Side-chain replacements in a nanobody directed at a Pseudomonas Hpt domain-containing protein

A phenylalanine in the N-terminal loop of the target, an Hpt domain-containing protein from Pseudomonas, lay at the edge of an otherwise helical site, where further phenylalanines were bordered by charged residues. All structures and outcomes described here were computed with a structural model and remain unverified by measurement.

Target sequence: MVFFNRGCLEAVTKGERLAQYDLLAALLESGREDYAKLQVYLKKPDRTELREFSSKLRGVALVVGSEFLVKACVRLEKACASPDSNLEQIYRDGHFLKFNMEVFERAISAELASRN

Starting nanobody sequence: QVQLVESGGGSVQAGGSLRLSCAASGRGFSTYYMAWFRQAPGKERENVAVISSDGGSTYYAESVKGRFTISRDNAKNTVYLQMNSLKPEDTAVYYCAAFRWDDDSDDPDDFDEYWGQGTQVTVSS

Computed backbone of the complex, before any changes:
């Protein structure tokens, strides 16, 4: 199990190198923006904001085959949607998502660097 | 169930080196991705390095990139952190962590997460 799936990148872009580069650059930029948003959200967690944030990010993670990021998003979505989850659970799941986003960004950065 | 035990911590002068080890007990070590975190006094715990389950991918925090190397030996169920060119700001408790999804469960909350007790690293000027 890996943090970034080159096979999924190949499939989505149909093997075209320029399309792969453009997708990676877009993922890096949007990933950094989303990471900054998550940090703000975790200072004062709101279930609706976090659920919407994680749902959107899960869609991106599915497309590029980041299994750990998908699971981290689903975990936070379920916690935010469940009336039985307390704020501590949401906080823990949010910080776990933050960690997985850090690793994803590092993986994307490394992949971009290797393409020069 | 997995237990993680860190070793190799201690005191060293700035510019020195240390090698941390994290021995894992339990089954399926090769299915876990492993990470090192650290927590300095008065700071939040931060990820230092991570290695994929097969060892094929490694990623580092910017503050340690080029100085620290994470590696794993799946035959010995052990993950390592080689720390070179140590600085006083590297002083922290270092924690080993293991993460895995349970492949036999459709429940996304069935996620394995284990932490070691931590080992102290102190770097003197």
């Amino acid at each position: 199990m890996v943090f970034f799936n080159r096979g999924c990148l190949e499939a989505v872009t149909k093997g075209e190198r320029l399309a792969q580069y453009d997708l990676l650059a877009a993922l890096l930029e949007s990933g950094r923006e989303d990471y900054a948003k998550l940090q703000v959200y975790l200072k004062k967690p709101d279930r609706t904001e976090l659920r919407e944030f994680s749902s959107k990010l899960r869609g991106v993670a599915l497309v590029v085959g980041s299994e750990f990021l998908v699971k981290a998003c689903v975990r936070l979505e379920k916690a935010c949607a469940s009336p039985d989850s307390n704020l501590e659970q949401i906080y823990r799941d949010g910080h776990f998502l933050k960690f997985n986003m850090e690793v994803f960004e590092r993986a994307i950065s490394a992949e971009l660097a290797s393409r020069n | 169930q997995v237990q993680l035990v860190e070793s190799g911590g201690g005191s060293v002068q700035a510019g020195g080196s240390l090698r941390l080890s994290c021995a894992a007990s339990g089954r399926g070590f090769s299915t876990y991705y492993m990470a090192w975190f650290r927590q300095a006094p008065g700071k939040e715990r931060e990820n230092v390095a991570v290695i994929s389950s097969d060892g094929g991918s490694t990623y580092y925090a910017e503050s340690v990139k080029g100085r620290f190397t994470i590696s794993r030996d799946n035959a010995k169920n052990t993950v390592y952190l080689q720390m070179n060119s140590l600085k006083p700001e590297d002083t922290a408790v270092y924690y080993c962590a293991a993460f895995r999804w349970d492949d036999d469960s459709d429940d996304p909350d069935d996620f394995d997460e284990y932490w070691g007790q931590g080992t102290q690293v102190t770097v003197s000027s």

Residues were numbered sequentially along each chain, without an antibody numbering scheme. Each step altered the nanobody and was compared with the working design, the best obtained up to that point and initially the starting sequence.

(1) Y33Q and A35P were introduced in CDR1. Y33 had rested against target F3, F68 and F99, while A35 only grazed target F99. One would expect this variant to bind more weakly than the working design. P35 reached target F99 but Q33 did not, and binder P108 lost target K78. A polar amide may have suited the aromatic patch poorly, although proline could also have strained the backbone.

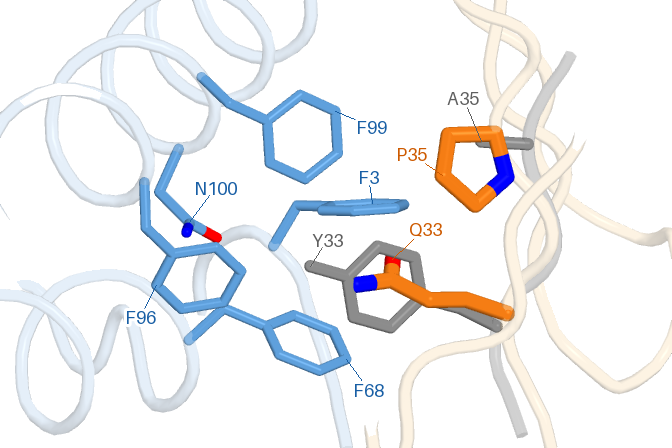
Y33Q and A35P near target F3, F68 and F99, with old side chains in gray, new ones in orange and target residues in blue. These views use one predicted model apiece and draw its polar contacts as dashes; the discussion ignores those that don't recur across predictions.

(2) Y33F was combined with Y59D in CDR2, where Y59 had lain across target F3, V103, R106 and A107. The pair was predicted to make the nanobody a poorer binder. F33 lost target F3, and D59 gave up A107 while forming a salt bridge with R106. Binder D103 also paired with target K71. The new charge pairs apparently did not compensate for the lost nonpolar contact.

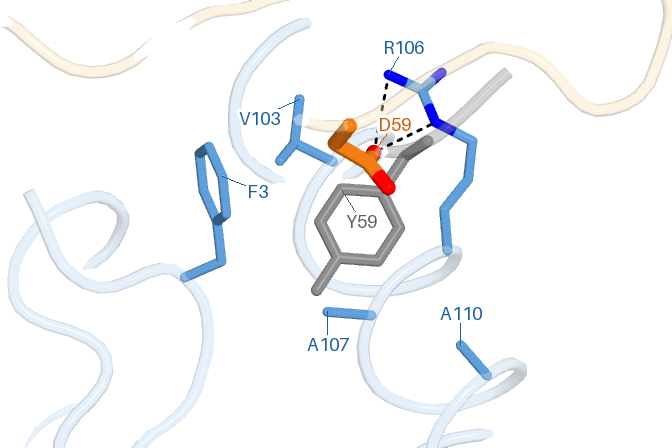
Y59D beside target F3, V103, R106 and A107.

(3) Y59W enlarged the ring beside target F3 and R106, and D109T removed a CDR3 salt bridge to target K78. The computed affinity fell sharply. The variant could not be placed reliably on the target, so crowding by the indole and loss of the charge pair both remained possible causes.

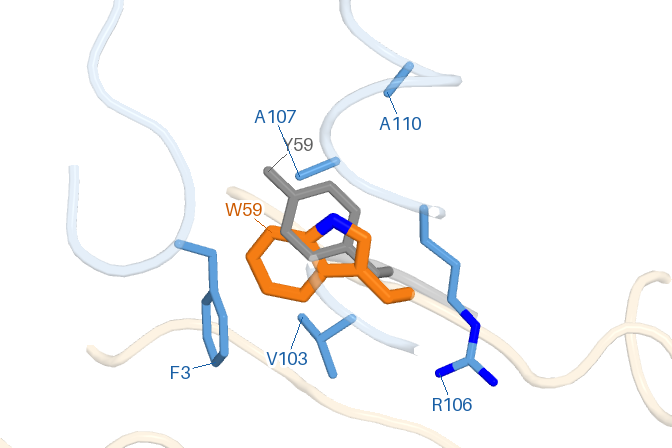
Y59W beside target F3, V103, R106 and A107.

(4) Y59F removed a hydroxyl from the same CDR2 ring, while F99Y added one to the CDR3 ring that lay against target F96 and F99. The modelled interface was much less stable. No dependable binding geometry emerged, and contacts offered no explanation for so large a response to such conservative replacements.

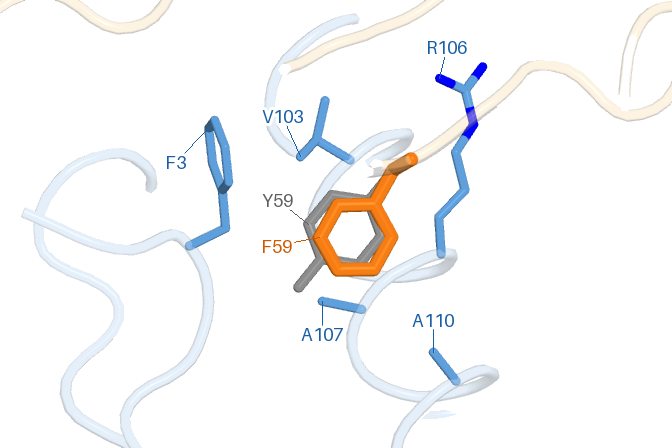
Y59F, laid onto the working design's pose, beside target F3, V103, R106 and A107.

(5) Y33N was paired with F99Y, altering two binder rings that both touched target F99. One would expect far weaker binding from this variant. Its position on the target was uncertain. A short, polar asparagine probably covered the phenylalanines poorly, but its effect could not be separated from that of Y99.

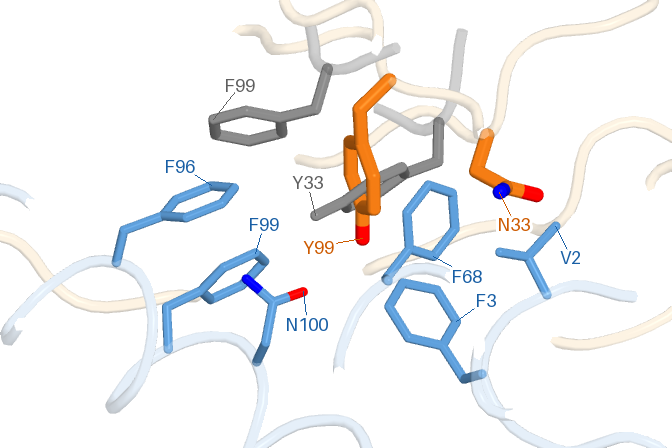
Y33N and F99Y among target F3, F68, F96 and F99.

(6) T31S changed a CDR1 residue with no persistent target contact, and Y33D put an acid in place of the ring facing target F3, F68 and F99. The result was predicted to be a much poorer binder, with no well-defined complex. Burying a carboxylate among phenylalanines is costly, which made D33 the likelier cause.

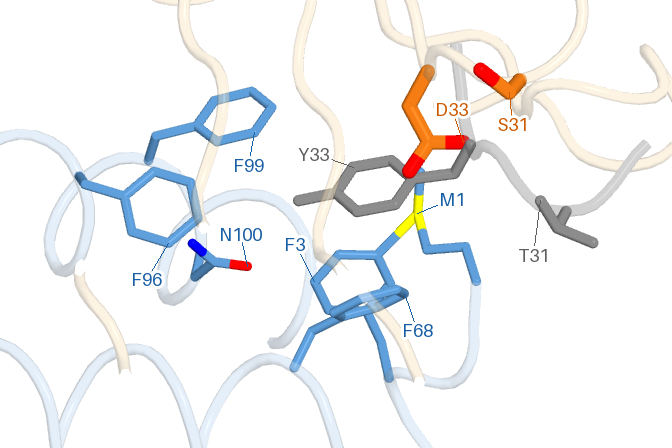
Y33D and T31S near target M1, F3, F68 and F99.

(7) Y33L placed an aliphatic side chain at that aromatic patch, and S52G trimmed a CDR2 residue that had brushed target F3. The predicted affinity stayed about where it was, and the working design was retained. L33 held target F3 and F68 but not F99, G52 made no lasting contact, and binder D106 gained a backbone hydrogen bond to target K78. A ring thus seemed dispensable at position 33.

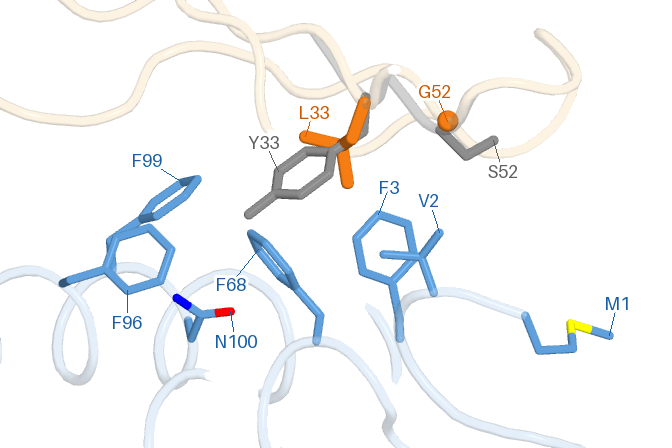
Y33L and S52G near target F3, F68 and F99.

(8) Y33N again replaced the tyrosine over target F3, F68 and F99, this time with S53A at a CDR2 position lacking stable target contact. The interface was predicted to be far less stable, and no credible arrangement of the chains was found. Together with steps 5 and 6, this suggested that short polar groups suited position 33 poorly.

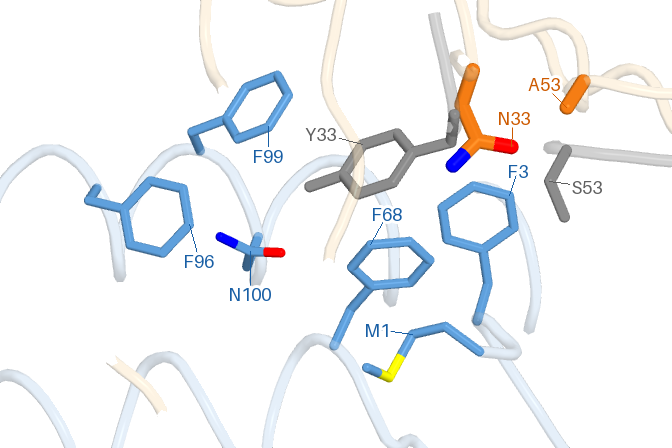
Y33N and S53A near target M1, F3, F68 and F99.

(9) Y33L, at the same patch, was combined with I51S in CDR2, where I51 had made no regular contact with the target. One would expect this variant to bind more tightly, and it became the working design. L33 again met target F3 and F68, S51 stayed clear of the target, and binder V50 lost target F3. The contacts did not explain the gain. The contrast with step 7 suggested either an indirect benefit from S51 or a cost of G52.

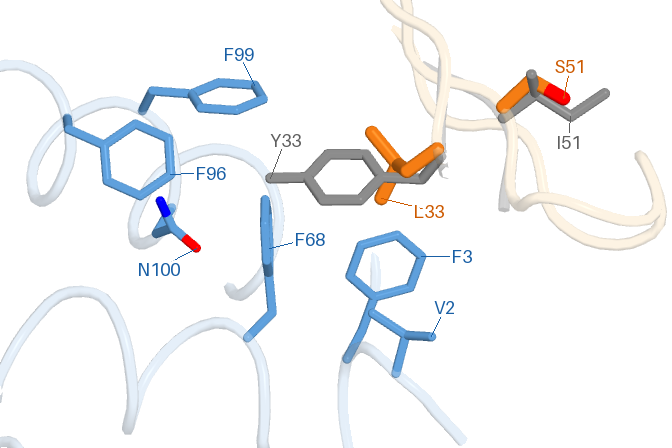
Y33L and I51S near target F3, F68 and F99.

(10) Y59S removed the ring now touching target F3, R106 and A107, and D107F replaced a CDR3 acid that only skirted target K71 and K78. Binding was predicted to be essentially unchanged, and neither replacement was kept. S59 formed a hydrogen bond to target R106, and F107 met target V74. Binder V50 exchanged target V103 for F3 and F99, while binder W101 reached target F96. These gains may have offset the missing tyrosine.

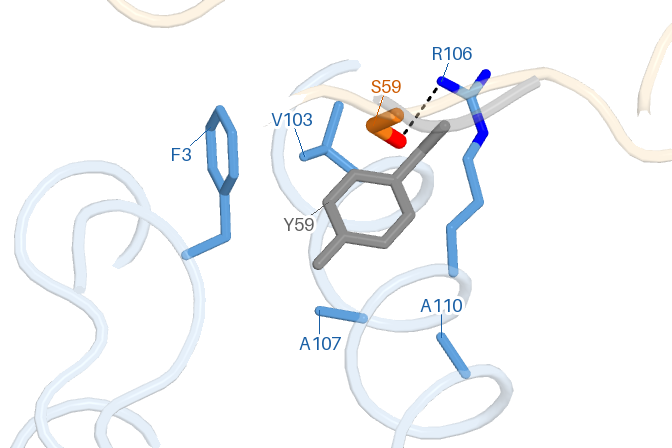
Y59S beside target F3, V103, R106 and A107.

(11) F99P and F111Y altered two CDR3 phenylalanines, the first of which had touched target F96 and F99 and the second target R75 and F96. The modelled affinity dropped steeply, and the orientation of the nanobody became uncertain. Proline removed a central ring and restricted the backbone, a plausible cause, although the added hydroxyl of Y111 may have contributed.

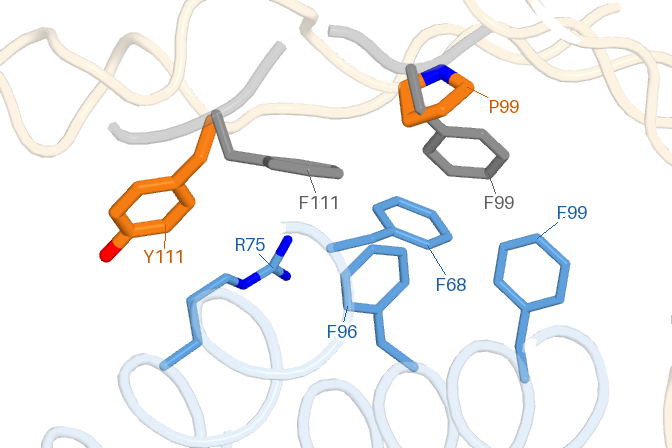
F99P and F111Y, laid onto the working design's pose, near target F68, R75, F96 and F99.

(12) L33R replaced the leucine against target F3 and F68, and P108M replaced the CDR3 proline against target V74. The computed interface was much less stable, with no trustworthy geometry. Arginine would have brought charge into a nonpolar patch, and losing proline may have loosened the loop.

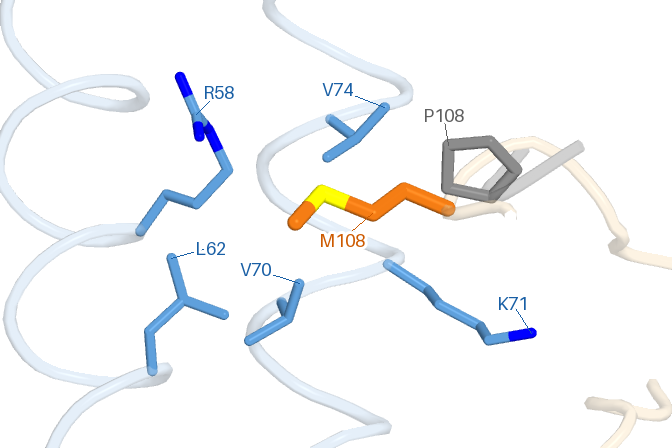
P108M near target V70, K71 and V74.

(13) S57D changed a CDR2 serine touching target F3, and F99Y changed the ring against target F96 and F99. One would expect tighter binding from this pair, which was carried forward. D57 stayed against target F3, Y99 additionally reached target F68, and binder V50 regained target F3. Binder D102 and D106 formed backbone hydrogen bonds to target K71 and K78, respectively, although the P108 contact with target V74 and the D109 salt bridge were lost. In view of steps 4 and 5, tolerance of Y99 seemed to depend on the surrounding sequence.

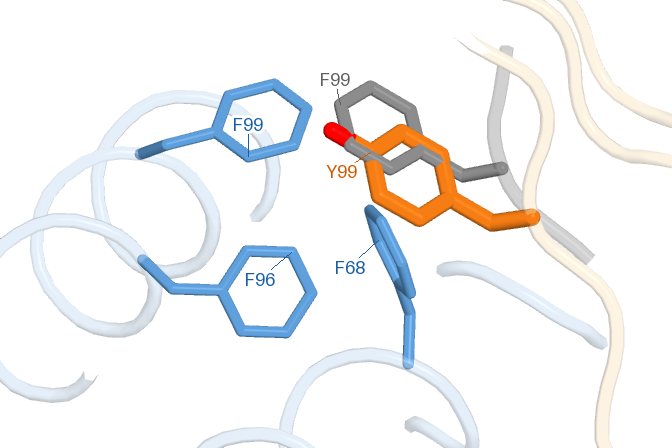
F99Y among target F68, F96 and F99.

(14) Y99F restored phenylalanine against target F68, F96 and F99, and D103E lengthened a CDR3 acid lying near the like-charged target E67. The variant was predicted to be a better binder and became the working design. Binder F99 kept the same partners, while E103 now rested against E67 despite their shared charge. Binder L33 reached target V2, V50 reached target F99, and S53 formed a backbone-to-backbone hydrogen bond with target M1. The D57 contact with target F3 and the hydrogen bonds from D102 and D106 were lost. Closer engagement of the target's N-terminus may have underlain the gain.

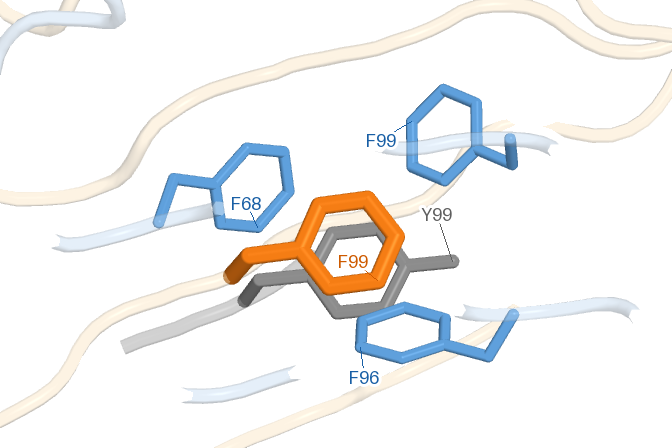
Y99F among target F68, F96 and F99.

(15) L33F enlarged the residue that now touched target M1, V2, F3 and F68, and E103D shortened the acid against target E67. The predicted affinity fell greatly. F33 lost F68, and D103 remained near E67 without resting on it. Binder S53 lost its hydrogen bonds to target M1, and V50 lost target F99. New contacts from binder D57, W101 and F111 apparently did not make up for these losses.

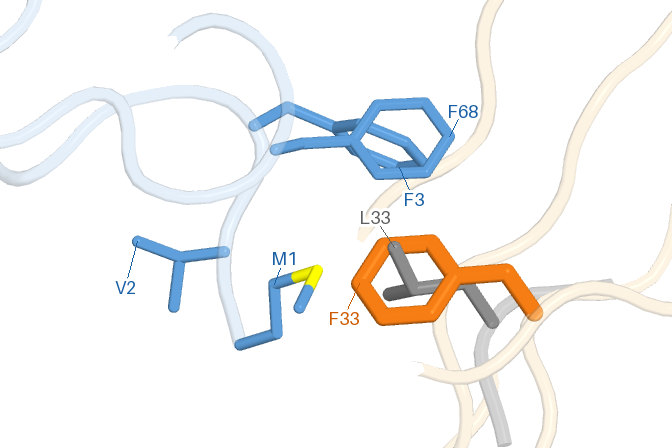
L33F beside target M1, V2, F3 and F68.

(16) D57V removed an acid that by now formed a salt bridge with target R6, and Y59D replaced the ring spanning target F3, R106, A107 and A110. The modelled interface was far less stable, and the nanobody could not be positioned with confidence. The simultaneous loss of a charge pair and a broad nonpolar contact was a likely reason.

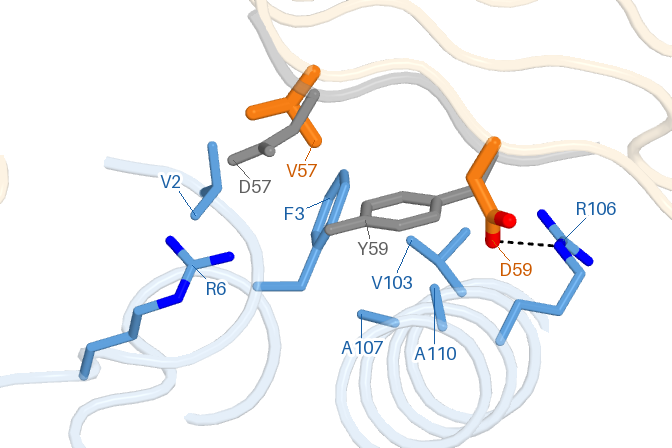
D57V and Y59D near target F3, R6, R106 and A107.

(17) S51I restored isoleucine where serine had grazed target F3, and E103D again shortened the residue against target E67. One would expect much weaker binding from this variant. I51 made no sustained contact, and D103 kept the nearby like charge without the close fit. Binder F111 gained target R75, but L33 lost target V2, V50 lost target V103, and S53 lost its backbone pairing with target M1. The resemblance to step 15 implicated E103D, although it was never tested alone.

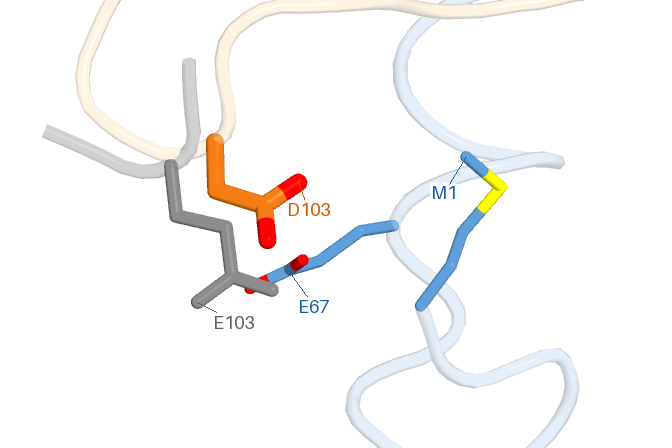
E103D near target M1 and E67.

(18) E103H replaced the glutamate beside target E67, and E113Q neutralized a CDR3 acid that formed a salt bridge with target R75. The pair was predicted to give a much poorer binder, for which no reliable complex was obtained. Removing a like charge therefore brought no net benefit, perhaps because the salt bridge or the fit of E103 mattered more.

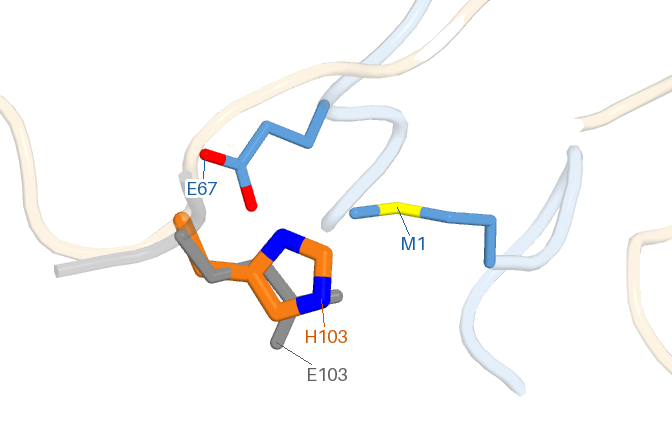
E103H, laid onto the working design's pose, near target M1 and E67.

The best design overall was that of step 14, which carried Y33L, I51S, S57D and D103E. Its interface was modelled with confidence, and it was predicted to bind far better than the starting nanobody.

Final nanobody sequence: QVQLVESGGGSVQAGGSLRLSCAASGRGFSTYLMAWFRQAPGKERENVAVSSSDGGDTYYAESVKGRFTISRDNAKNTVYLQMNSLKPEDTAVYYCAAFRWDEDSDDPDDFDEYWGQGTQVTVSS

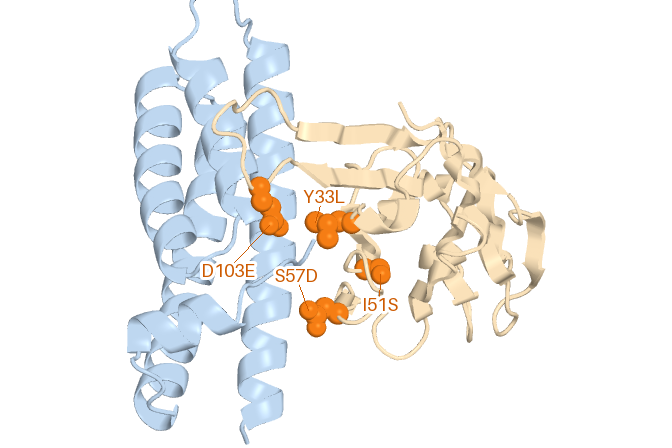
The final complex, with the target in pale blue, the binder in pale orange and side chains that differ from the start as orange spheres.

The predictions favored a nonpolar core over the target's phenylalanines. Binder L33 covered target M1, V2, F3 and F68, while phenylalanine at binder position 99, where tyrosine was tolerated in one background, met target F68, F96 and F99. Binder F37, V50, W101 and F111 completed this core, and Y59 spanned target F3, R106, A107 and A110. Serines at binder positions 51 to 53 accompanied the preferred fit to the target's N-terminus, with S53 hydrogen-bonded to M1.

At the rim, the favored design paired binder E44, D57, D109 and E113 with target K98, R6, K78 and R75, respectively, and held glutamate at position 103 despite the neighbouring target E67. Although every replacement was tested with a partner, the predictions argued against polar or charged residues at binder position 33, proline at 99, aspartate or tryptophan at 59, a return to aspartate at 103, and removal of the acids that paired with the target's basic rim.